# Nanobody design review: a DUF4326 domain-containing protein from Hyphomicrobiales

Target sequence, possibly one domain of the protein: MTTPVRLQLSRRKGFDLRALSESINGREAMHVGRPGRWGNPFVVGKHGDASHCVDLYKALLAGLLRVGAGPDIEALGRTRRFVAENVHELRGKNLACWCRPGAPCHADVLLQVANRPLRDEVR

Starting nanobody, numbered sequentially rather than by an antibody scheme: QLQLVESGGGLVQAGGSMRLSCAASGSTVDDVSGWHRQAPGKQRELVAAIVSGSTYYDDSVKGRFTISRDNTKNTVYLQMNSLKVEDTAVYYCARPDDGVPPFKLYWGQGTQVTVSS

Predicted structure:
């Protein structure tokens, strides 16, 4: 059985995420693109290019970015807490986002975080 | 296990420069590192971060501080120029825990930076 992978969402008529995910490796799929609570709060063009926005997302999840008062800061805090509390639900699933294959995408960060070995498993 | 050791702090006059080092020992699989500082009576705050090919700086230090990394020495640096009295703080390096959620930071012991006028 292959590892969970990133899938590209499509707005084309007939696109079926469940069918795609099953055809690739039989795994369940989760939508992690915008809009939604799994989306990257850093916006390409506003906060930098795609690679920079993914790097900011990594820093956010790692707890390096300050969270506090203010609309953007409060939203970042909500995103970090949501991921920390819920990322276990993504374990073993393919993750779907709008990004083109090969492009930098926060879904790759979520794949890595969700599927890291549990501390007991490292023994 | 990951251990972080800061060095390079001390006393410096305003306008001076100082370079902090953070040496990591043990395994690291993360390309994320940061420097935080905690001034007396204040909360610990992020000063700079280096994430893969990107850097981030708090507005209060932009143009004055530079974070860099030497992967061959597994060391992260913070070059601090044009120091101000307001930069006086204990400086901590941090790297994320690559283990399970919740996402925790490993911290060094901290190094005191004191800027005198």
């Amino acid at each position: 059985m292959t590892t969970p992978v990133r899938l590209q969402l499509s707005r084309r008529k007939g696109f079926d995420l469940r069918a795609l995910s099953e055809s690739i490796n039989g795994r369940e799929a989760m939508h992690v693109g915008r809009p939604g609570r799994w989306g990257n709060p850093f916006v390409v063009g506003k906060h930098g290019d795609a690679s920079h926005c993914v790097d900011l997302y990594k820093a956010l999840l790692a707890g390096l970015l300050r969270v506090g008062a203010g609309p953007d800061i409060e939203a970042l805090g909500r995103t970090r807490r949501f991921v920390a509390e819920n990322v276990h639900e993504l374990r073993g699933k393919n993750l779907a986002c709008w990004c083109r294959p090969g492009a930098p995408c926060h879904a790759d960060v979520l794949l890595q975080v969700a599927n890291r070995p549990l501390r007991d498993e490292v023994r | 296990q990951l251990q972080l050791v800061e060095s390079g702090g001390g006393l410096v006059q305003a306008g001076g420069s100082m370079r902090l080092s953070c040496a990591a020992s043990g395994s690291t699989v993360d390309d994320v590192s940061g420097w935080h500082r905690q001034a007396p009576g204040k909360q610990r705050e992020l000063v700079a971060a280096i994430v893969s090919g990107s850097t981030y700086y708090d507005d209060s230090v932009k143009g004055r501080f530079t974070i860099s990394r030497d992967n061959t020495k597994n060391t992260v640096y913070l070059q601090m120029n044009s120091l101000k009295v307001e930069d006086t703080a204990v400086y901590y390096c941090a790297r994320p825990d690559d283990g399970v959620p919740p996402f925790k930071l490993y911290w060094g012991q901290g190094t005191q930076v004191t800027v005198s006028s």

Every structure, gain, loss and neutral result described here was computed rather than measured.

## 1. Leucine 105 to isoleucine

All told, the leucine 105 to isoleucine variant was predicted to bind more weakly than the starting design, which remained the incumbent. In the binder's CDR3, Leu105 had rested against target Leu64; the variant could not be placed reliably. Isoleucine is similarly hydrophobic but branches nearer the backbone, so shape may have mattered.

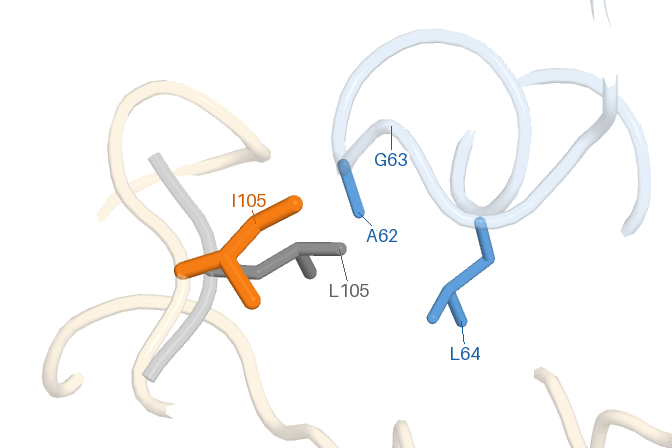
Leucine 105 (gray) to isoleucine (orange), overlaid on the earlier pose, with target Ala62, Gly63 and Leu64 in blue. In every panel, a dashed line is a polar contact in that particular model; the text follows the consensus of the predictions, so the two can differ.

## 2. Glycine 53 to tyrosine

Here glycine 53 to tyrosine kept predicted binding about steady and was not retained. Both residues at this CDR2 position only grazed target Asp55, so the ring apparently found little to engage. Binder Leu46 also lost its packing against target Leu64 and Leu65.

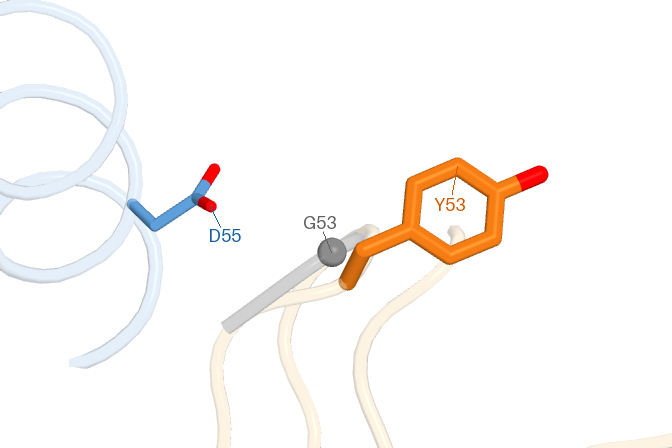
Glycine 53 to tyrosine, beside target Asp55.

## 3. Leucine 105 to phenylalanine

Changing leucine 105 to phenylalanine made predicted binding weaker, and leucine stayed. No dependable model of the complex emerged, but a broad, flat ring may have fitted target Leu64 less well than the aliphatic side chain had.

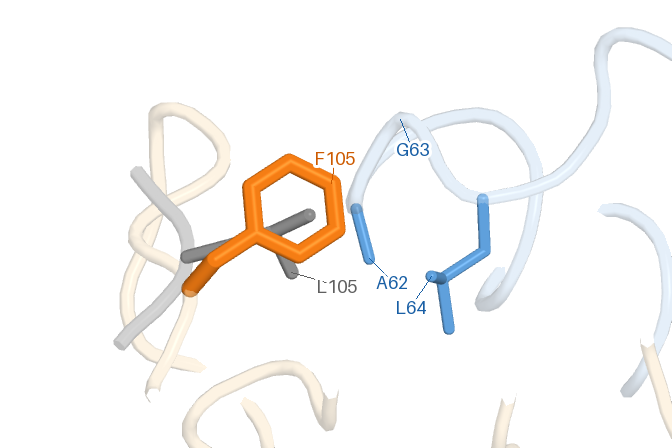
Leucine 105 to phenylalanine, with target Ala62, Gly63 and Leu64.

## 4. Glycine 34 to phenylalanine

After glycine 34 to phenylalanine, the binder was expected to bind far more loosely, and the incumbent stood. Gly34 in CDR1 had just brushed target Leu64, whereas the variant's placement was uncertain. Having no side chain there may have left room for the target to approach.

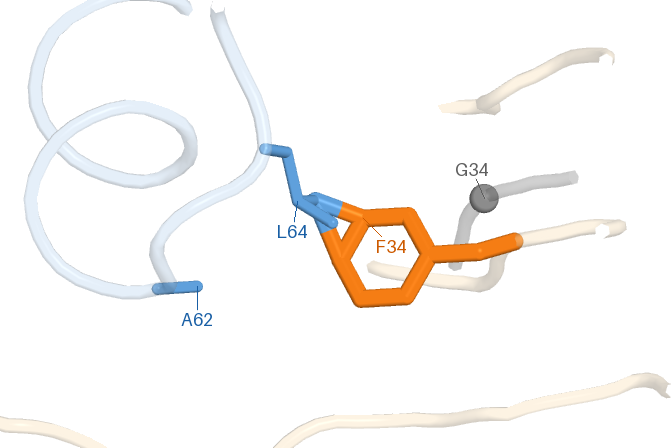
Glycine 34 to phenylalanine, near target Ala62 and Leu64.

## 5. Valine 51 to lysine

Overall, the valine 51 to lysine variant was predicted to bind far more weakly and was dropped. Val51 in CDR2 had packed against Asp55 and Lys58 on a target helix. Lysine gave no reliable pose; although it could in principle pair with the aspartate, its long chain may have crowded the helix.

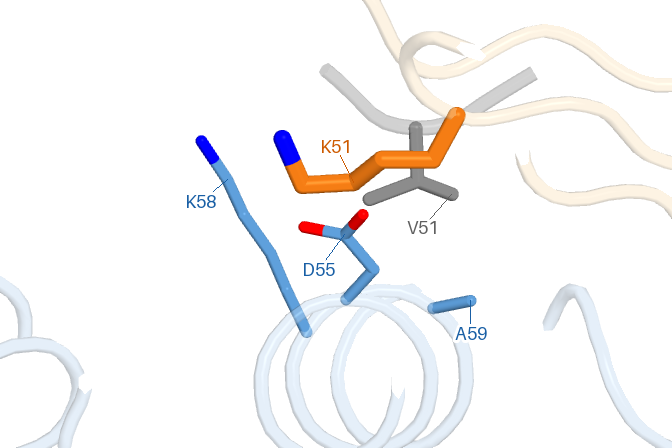
Valine 51 to lysine, with target Asp55, Lys58 and Ala59.

## 6. Valine 51 to glutamine

Here valine 51 to glutamine sharply lowered predicted binding, so valine stayed. No trustworthy arrangement replaced its packing against target Asp55 and Lys58. Because glutamine is neutral, length or polarity seemed a likelier problem than charge alone.

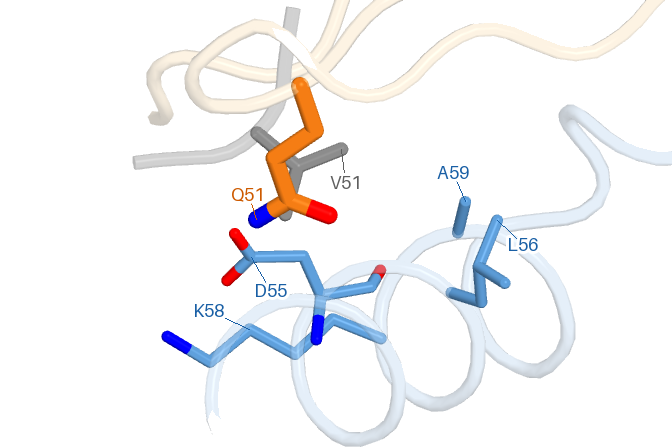
Valine 51 to glutamine, with target Asp55, Leu56, Lys58 and Ala59.

## 7. Leucine 105 to tyrosine

Changing leucine 105 to tyrosine made modelled binding weaker, leaving the incumbent in place. The binding geometry was again unresolved. With an isomer and both aromatic replacements disfavored, the contact with target Leu64 appeared to depend on leucine's particular shape.

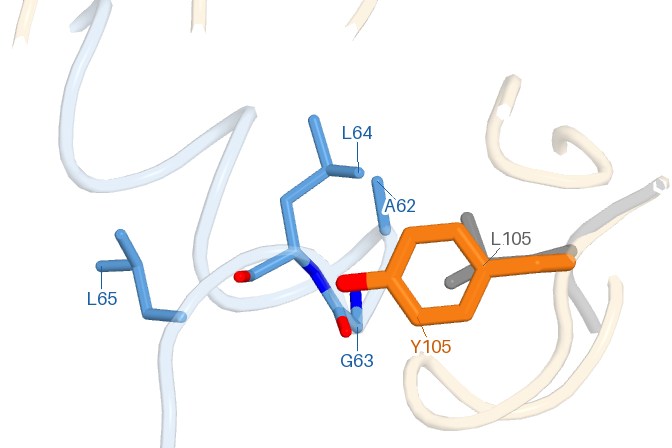
Leucine 105 to tyrosine, overlaid on the earlier pose beside target Ala62, Gly63, Leu64 and Leu65.

## 8. Valine 29 to threonine

After valine 29 to threonine, the binder was expected to bind much as before, and the substitution was not kept. Val29 in CDR1 had no consistent target partner, and the similarly sized but polar threonine only skimmed target Gln112 and Arg116. Elsewhere, binder Asp58 gained a salt bridge with target Arg66 while binder Tyr56 lost its packing against target Leu65, changes that may have offset each other.

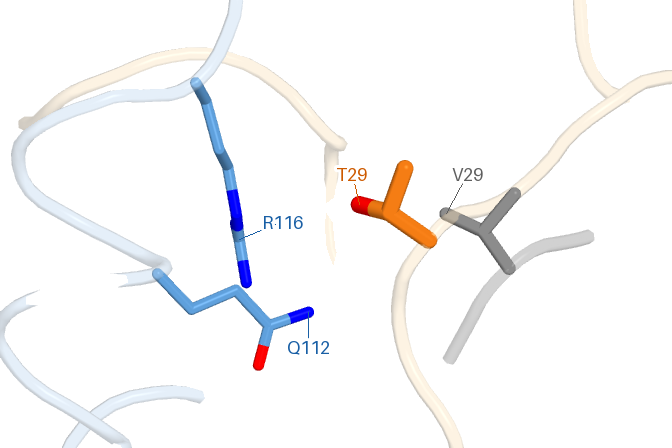
Valine 29 to threonine, near target Gln112 and Arg116.

## 9. Valine 51 to tyrosine

All told, the valine 51 to tyrosine variant was computed to bind more weakly and was set aside. Its pose was uncertain, but the ring may have been too bulky for valine's place against target Asp55 and Lys58. The contacts did not explain why it cost less than lysine or glutamine.

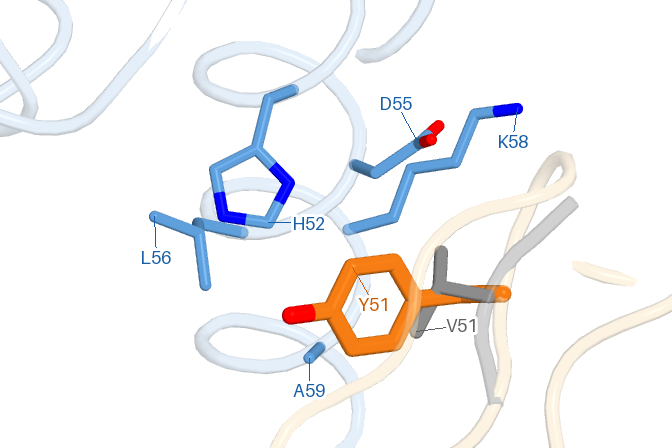
Valine 51 to tyrosine, overlaid on the earlier pose beside target His52, Asp55, Leu56, Lys58 and Ala59.

## 10. Glycine 34 to leucine

Here glycine 34 to leucine greatly lowered predicted binding, and glycine was retained. A hydrophobic side chain might have built on glycine's slight contact with target Leu64, yet no credible complex resulted. As with phenylalanine, lack of space was a plausible cause, though a need for glycine's backbone flexibility was also possible.

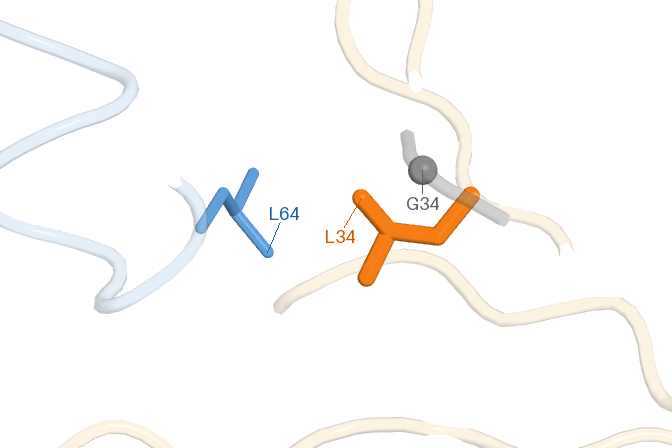
Glycine 34 to leucine, beside target Leu64.

## 11. Valine 51 to glutamate

Changing valine 51 to glutamate made predicted binding far weaker, and the incumbent held. The variant had no dependable pose. Glutamate could attract target Lys58, but would also bring extra length and a like charge toward target Asp55. Neither charge seemed to suit the spot where valine had packed.

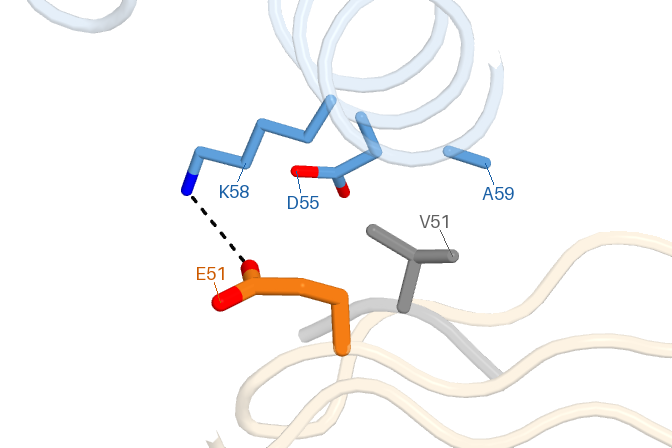
Valine 51 to glutamate, with target Asp55, Lys58 and Ala59.

## 12. Valine 51 to asparagine

After valine 51 to asparagine, the binder was expected to bind much more loosely, and the variant was discarded. Its contacts could not be assigned reliably. Asparagine reaches only a little farther than valine, so the cost of burying a polar amide against target Asp55 and Lys58 may have added to any crowding.

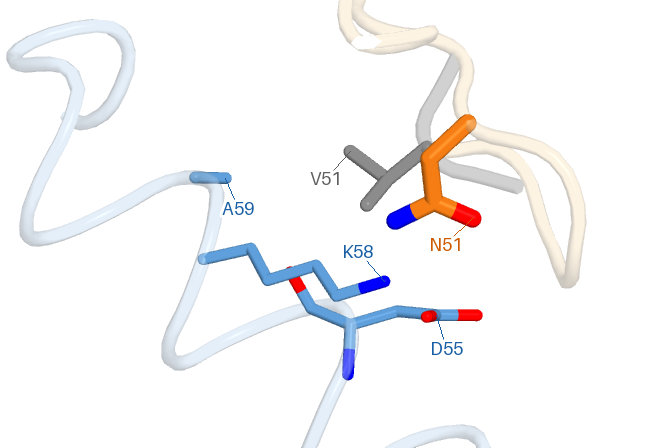
Valine 51 to asparagine, overlaid on the earlier pose beside target Asp55, Lys58 and Ala59.

## 13. Valine 100 to arginine

On balance, the valine 100 to arginine variant was predicted to bind more strongly and became the incumbent. Val100 in CDR3 had made no persistent target contact. Arginine lay against target Arg116 and Arg119 and hydrogen-bonded to the backbone of target Pro117. Its reach and hydrogen-bond donors probably outweighed repulsion from those like charges.

Elsewhere, binder His36 gained a hydrogen bond to the backbone of target Leu64, while binder Leu46 lost its packing against that residue. Binder Tyr56 shifted from target Leu65 to His52 and Asp55.

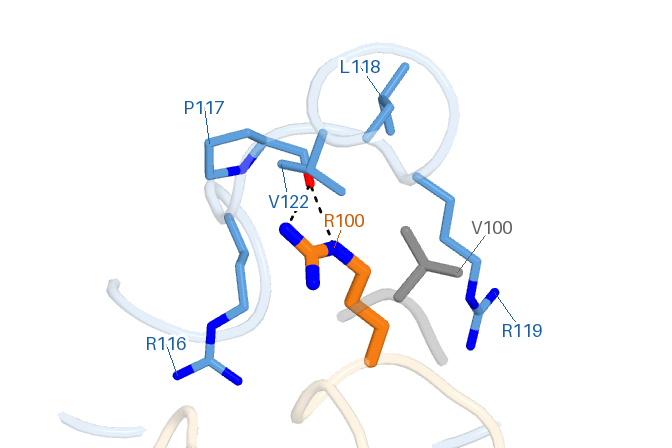
Valine 100 to arginine, with target Arg116, Pro117, Leu118, Arg119 and Val122.

## 14. Proline 101 to arginine

Here proline 101 to arginine lowered predicted binding relative to the new incumbent and was not adopted. Pro101 in CDR3 had packed against target Ala84 and Val87 and made a backbone hydrogen bond to target Arg119. Arginine instead packed against target Glu121 and formed a salt bridge with it.

Binder Pro96 and Phe103 gained packing against target Ala62 and Val87, respectively. However, binder Arg100 lost its contacts with target Arg116 and Pro117, and binder Pro102 lost a backbone hydrogen bond to target Arg80. Proline's rigidity may have been holding its neighbors in position.

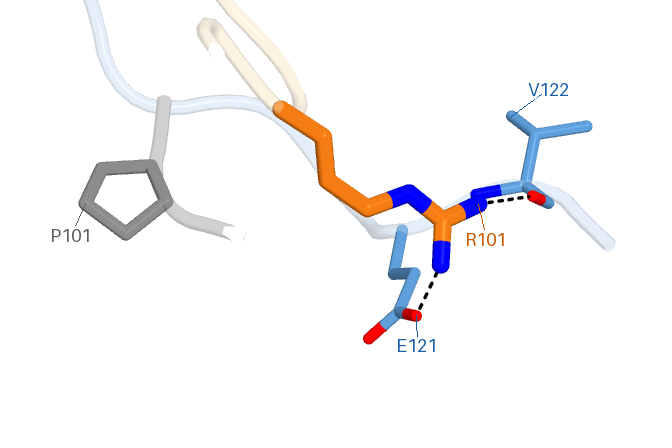
Proline 101 to arginine, with the old binder overlaid on the new pose near target Glu121 and Val122.

## 15. Valine 51 to histidine

Changing valine 51 to histidine made computed binding much weaker, so the incumbent was unchanged. The variant could not be positioned with confidence. Its polar ring presumably fitted poorly against target Asp55 and Lys58, like the other side chains that extended beyond valine.

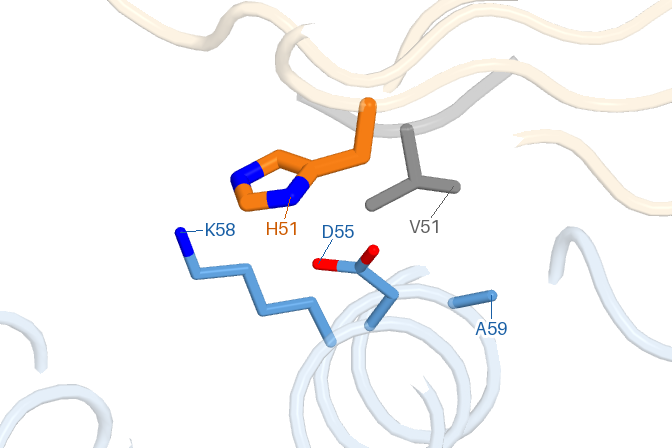
Valine 51 to histidine, with target Asp55, Lys58 and Ala59.

## 16. Valine 51 to alanine

After valine 51 to alanine, the binder was expected to bind more tightly, and Ala51 joined Arg100 in the incumbent. Alanine kept the packing against target Asp55 but gave up that against Lys58, while binder Ser54 gained a backbone hydrogen bond to target Asp55. The smaller side chain may have let CDR2 settle more comfortably against the helix. The gain came despite binder His36 losing its hydrogen bond to target Leu64, and binder Tyr56 its packing against target His52 and Asp55.

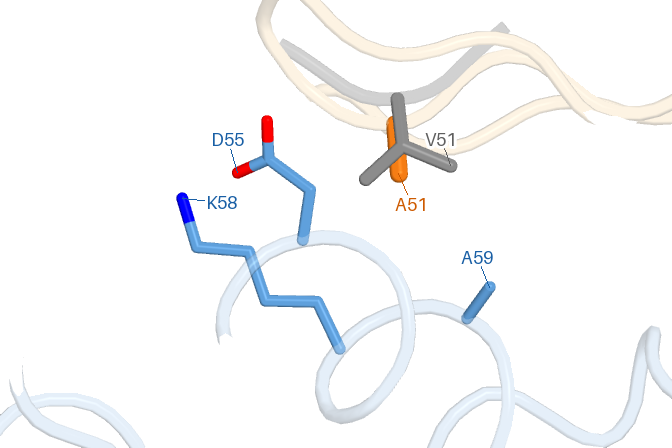
Valine 51 to alanine, with target Asp55, Lys58 and Ala59.

## 17. Aspartate 98 to leucine

All told, the aspartate 98 to leucine variant was predicted to bind more weakly and was not carried forward. This CDR3 position traded a salt bridge with target Arg119 for packing against target Leu61 and Ala62. Binder Ala49 replaced Val32 against target Leu64, and binder Arg100 lost its contacts with target Arg116 and Pro117. The aspartate had probably anchored the loop to this basic patch in a way that hydrophobic contact could not.

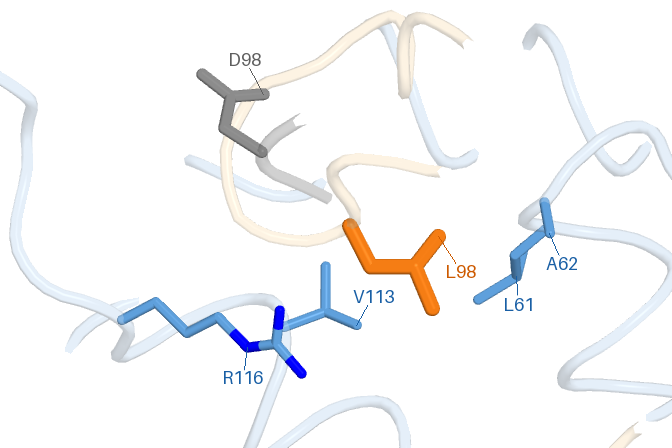
Aspartate 98 to leucine, with the old binder overlaid on the new pose near target Leu61, Ala62, Val113 and Arg116.

## 18. Tyrosine 56 to phenylalanine

Here tyrosine 56 to phenylalanine raised predicted binding and was kept. Tyr56 in CDR2 had packed against target Leu65; phenylalanine preserved that contact and added target His52, Asp55 and Leu56. Removing the hydroxyl may have let the ring sit more snugly along the helix. Binder Ser52 also gained a hydrogen bond to target Asp55, while binder Leu105 lost its packing against target Gly63.

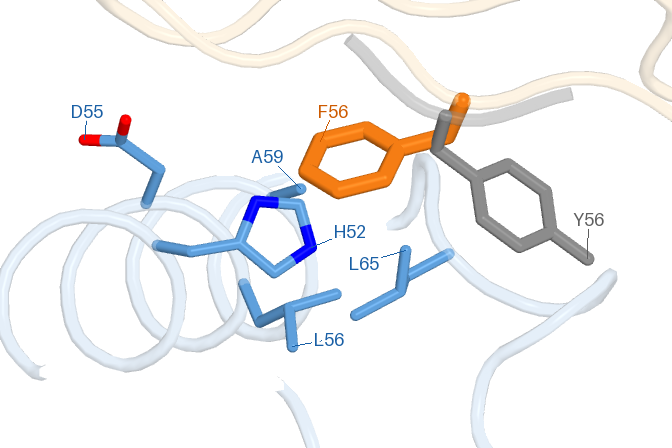
Tyrosine 56 to phenylalanine, with target His52, Asp55, Leu56, Ala59 and Leu65.

## The final design

The best design combined valine 100 to arginine, valine 51 to alanine and tyrosine 56 to phenylalanine. It was predicted to bind far more strongly than the starting nanobody, with a confidently modelled interface.

Final sequence: QLQLVESGGGLVQAGGSMRLSCAASGSTVDDVSGWHRQAPGKQRELVAAIASGSTFYDDSVKGRFTISRDNTKNTVYLQMNSLKVEDTAVYYCARPDDGRPPFKLYWGQGTQVTVSS

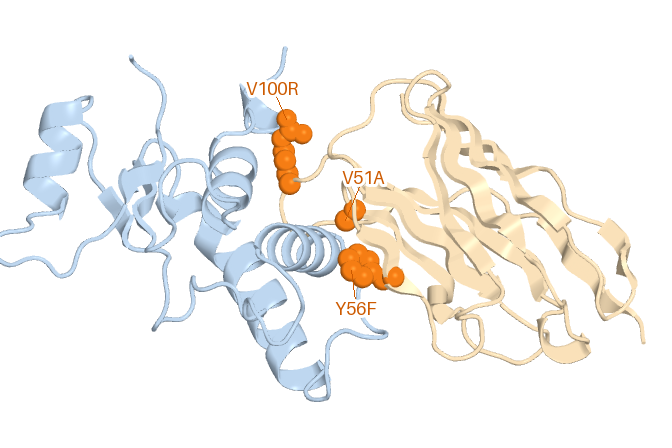
The final complex, with the target in pale blue, the binder in pale orange and the substituted side chains as orange spheres.

## What the target wanted from a binder

Along the target helix spanning His52 to Lys58, the predictions favored a small nonpolar residue at binder position 51 and phenylalanine over tyrosine at 56. Binder Ser52 and Ser54 supplied hydrogen bonds, and binder Asp31 paired with target Lys58. The target's Leu64 and Leu65 loop was met by aliphatic binder residues Val32, Leu46 and Leu105, with glycine preferred at 34.

Around target Arg116 to Arg119, the predictions favored an acid at binder position 98, arginine's long hydrogen-bonding side chain at 100 and proline at 101. Binder Asp30 paired with target Arg116, and binder Phe103 packed against target Leu61, Val83, Ala84 and Val113, although neither position was varied.

The predictions argued against bulk at binder position 34, longer or polar side chains at 51, and isoleucine or aromatic rings at 105. They also disfavored new CDR3 contacts that came at the expense of the loop's existing hold on target Arg116, Pro117 and Arg119.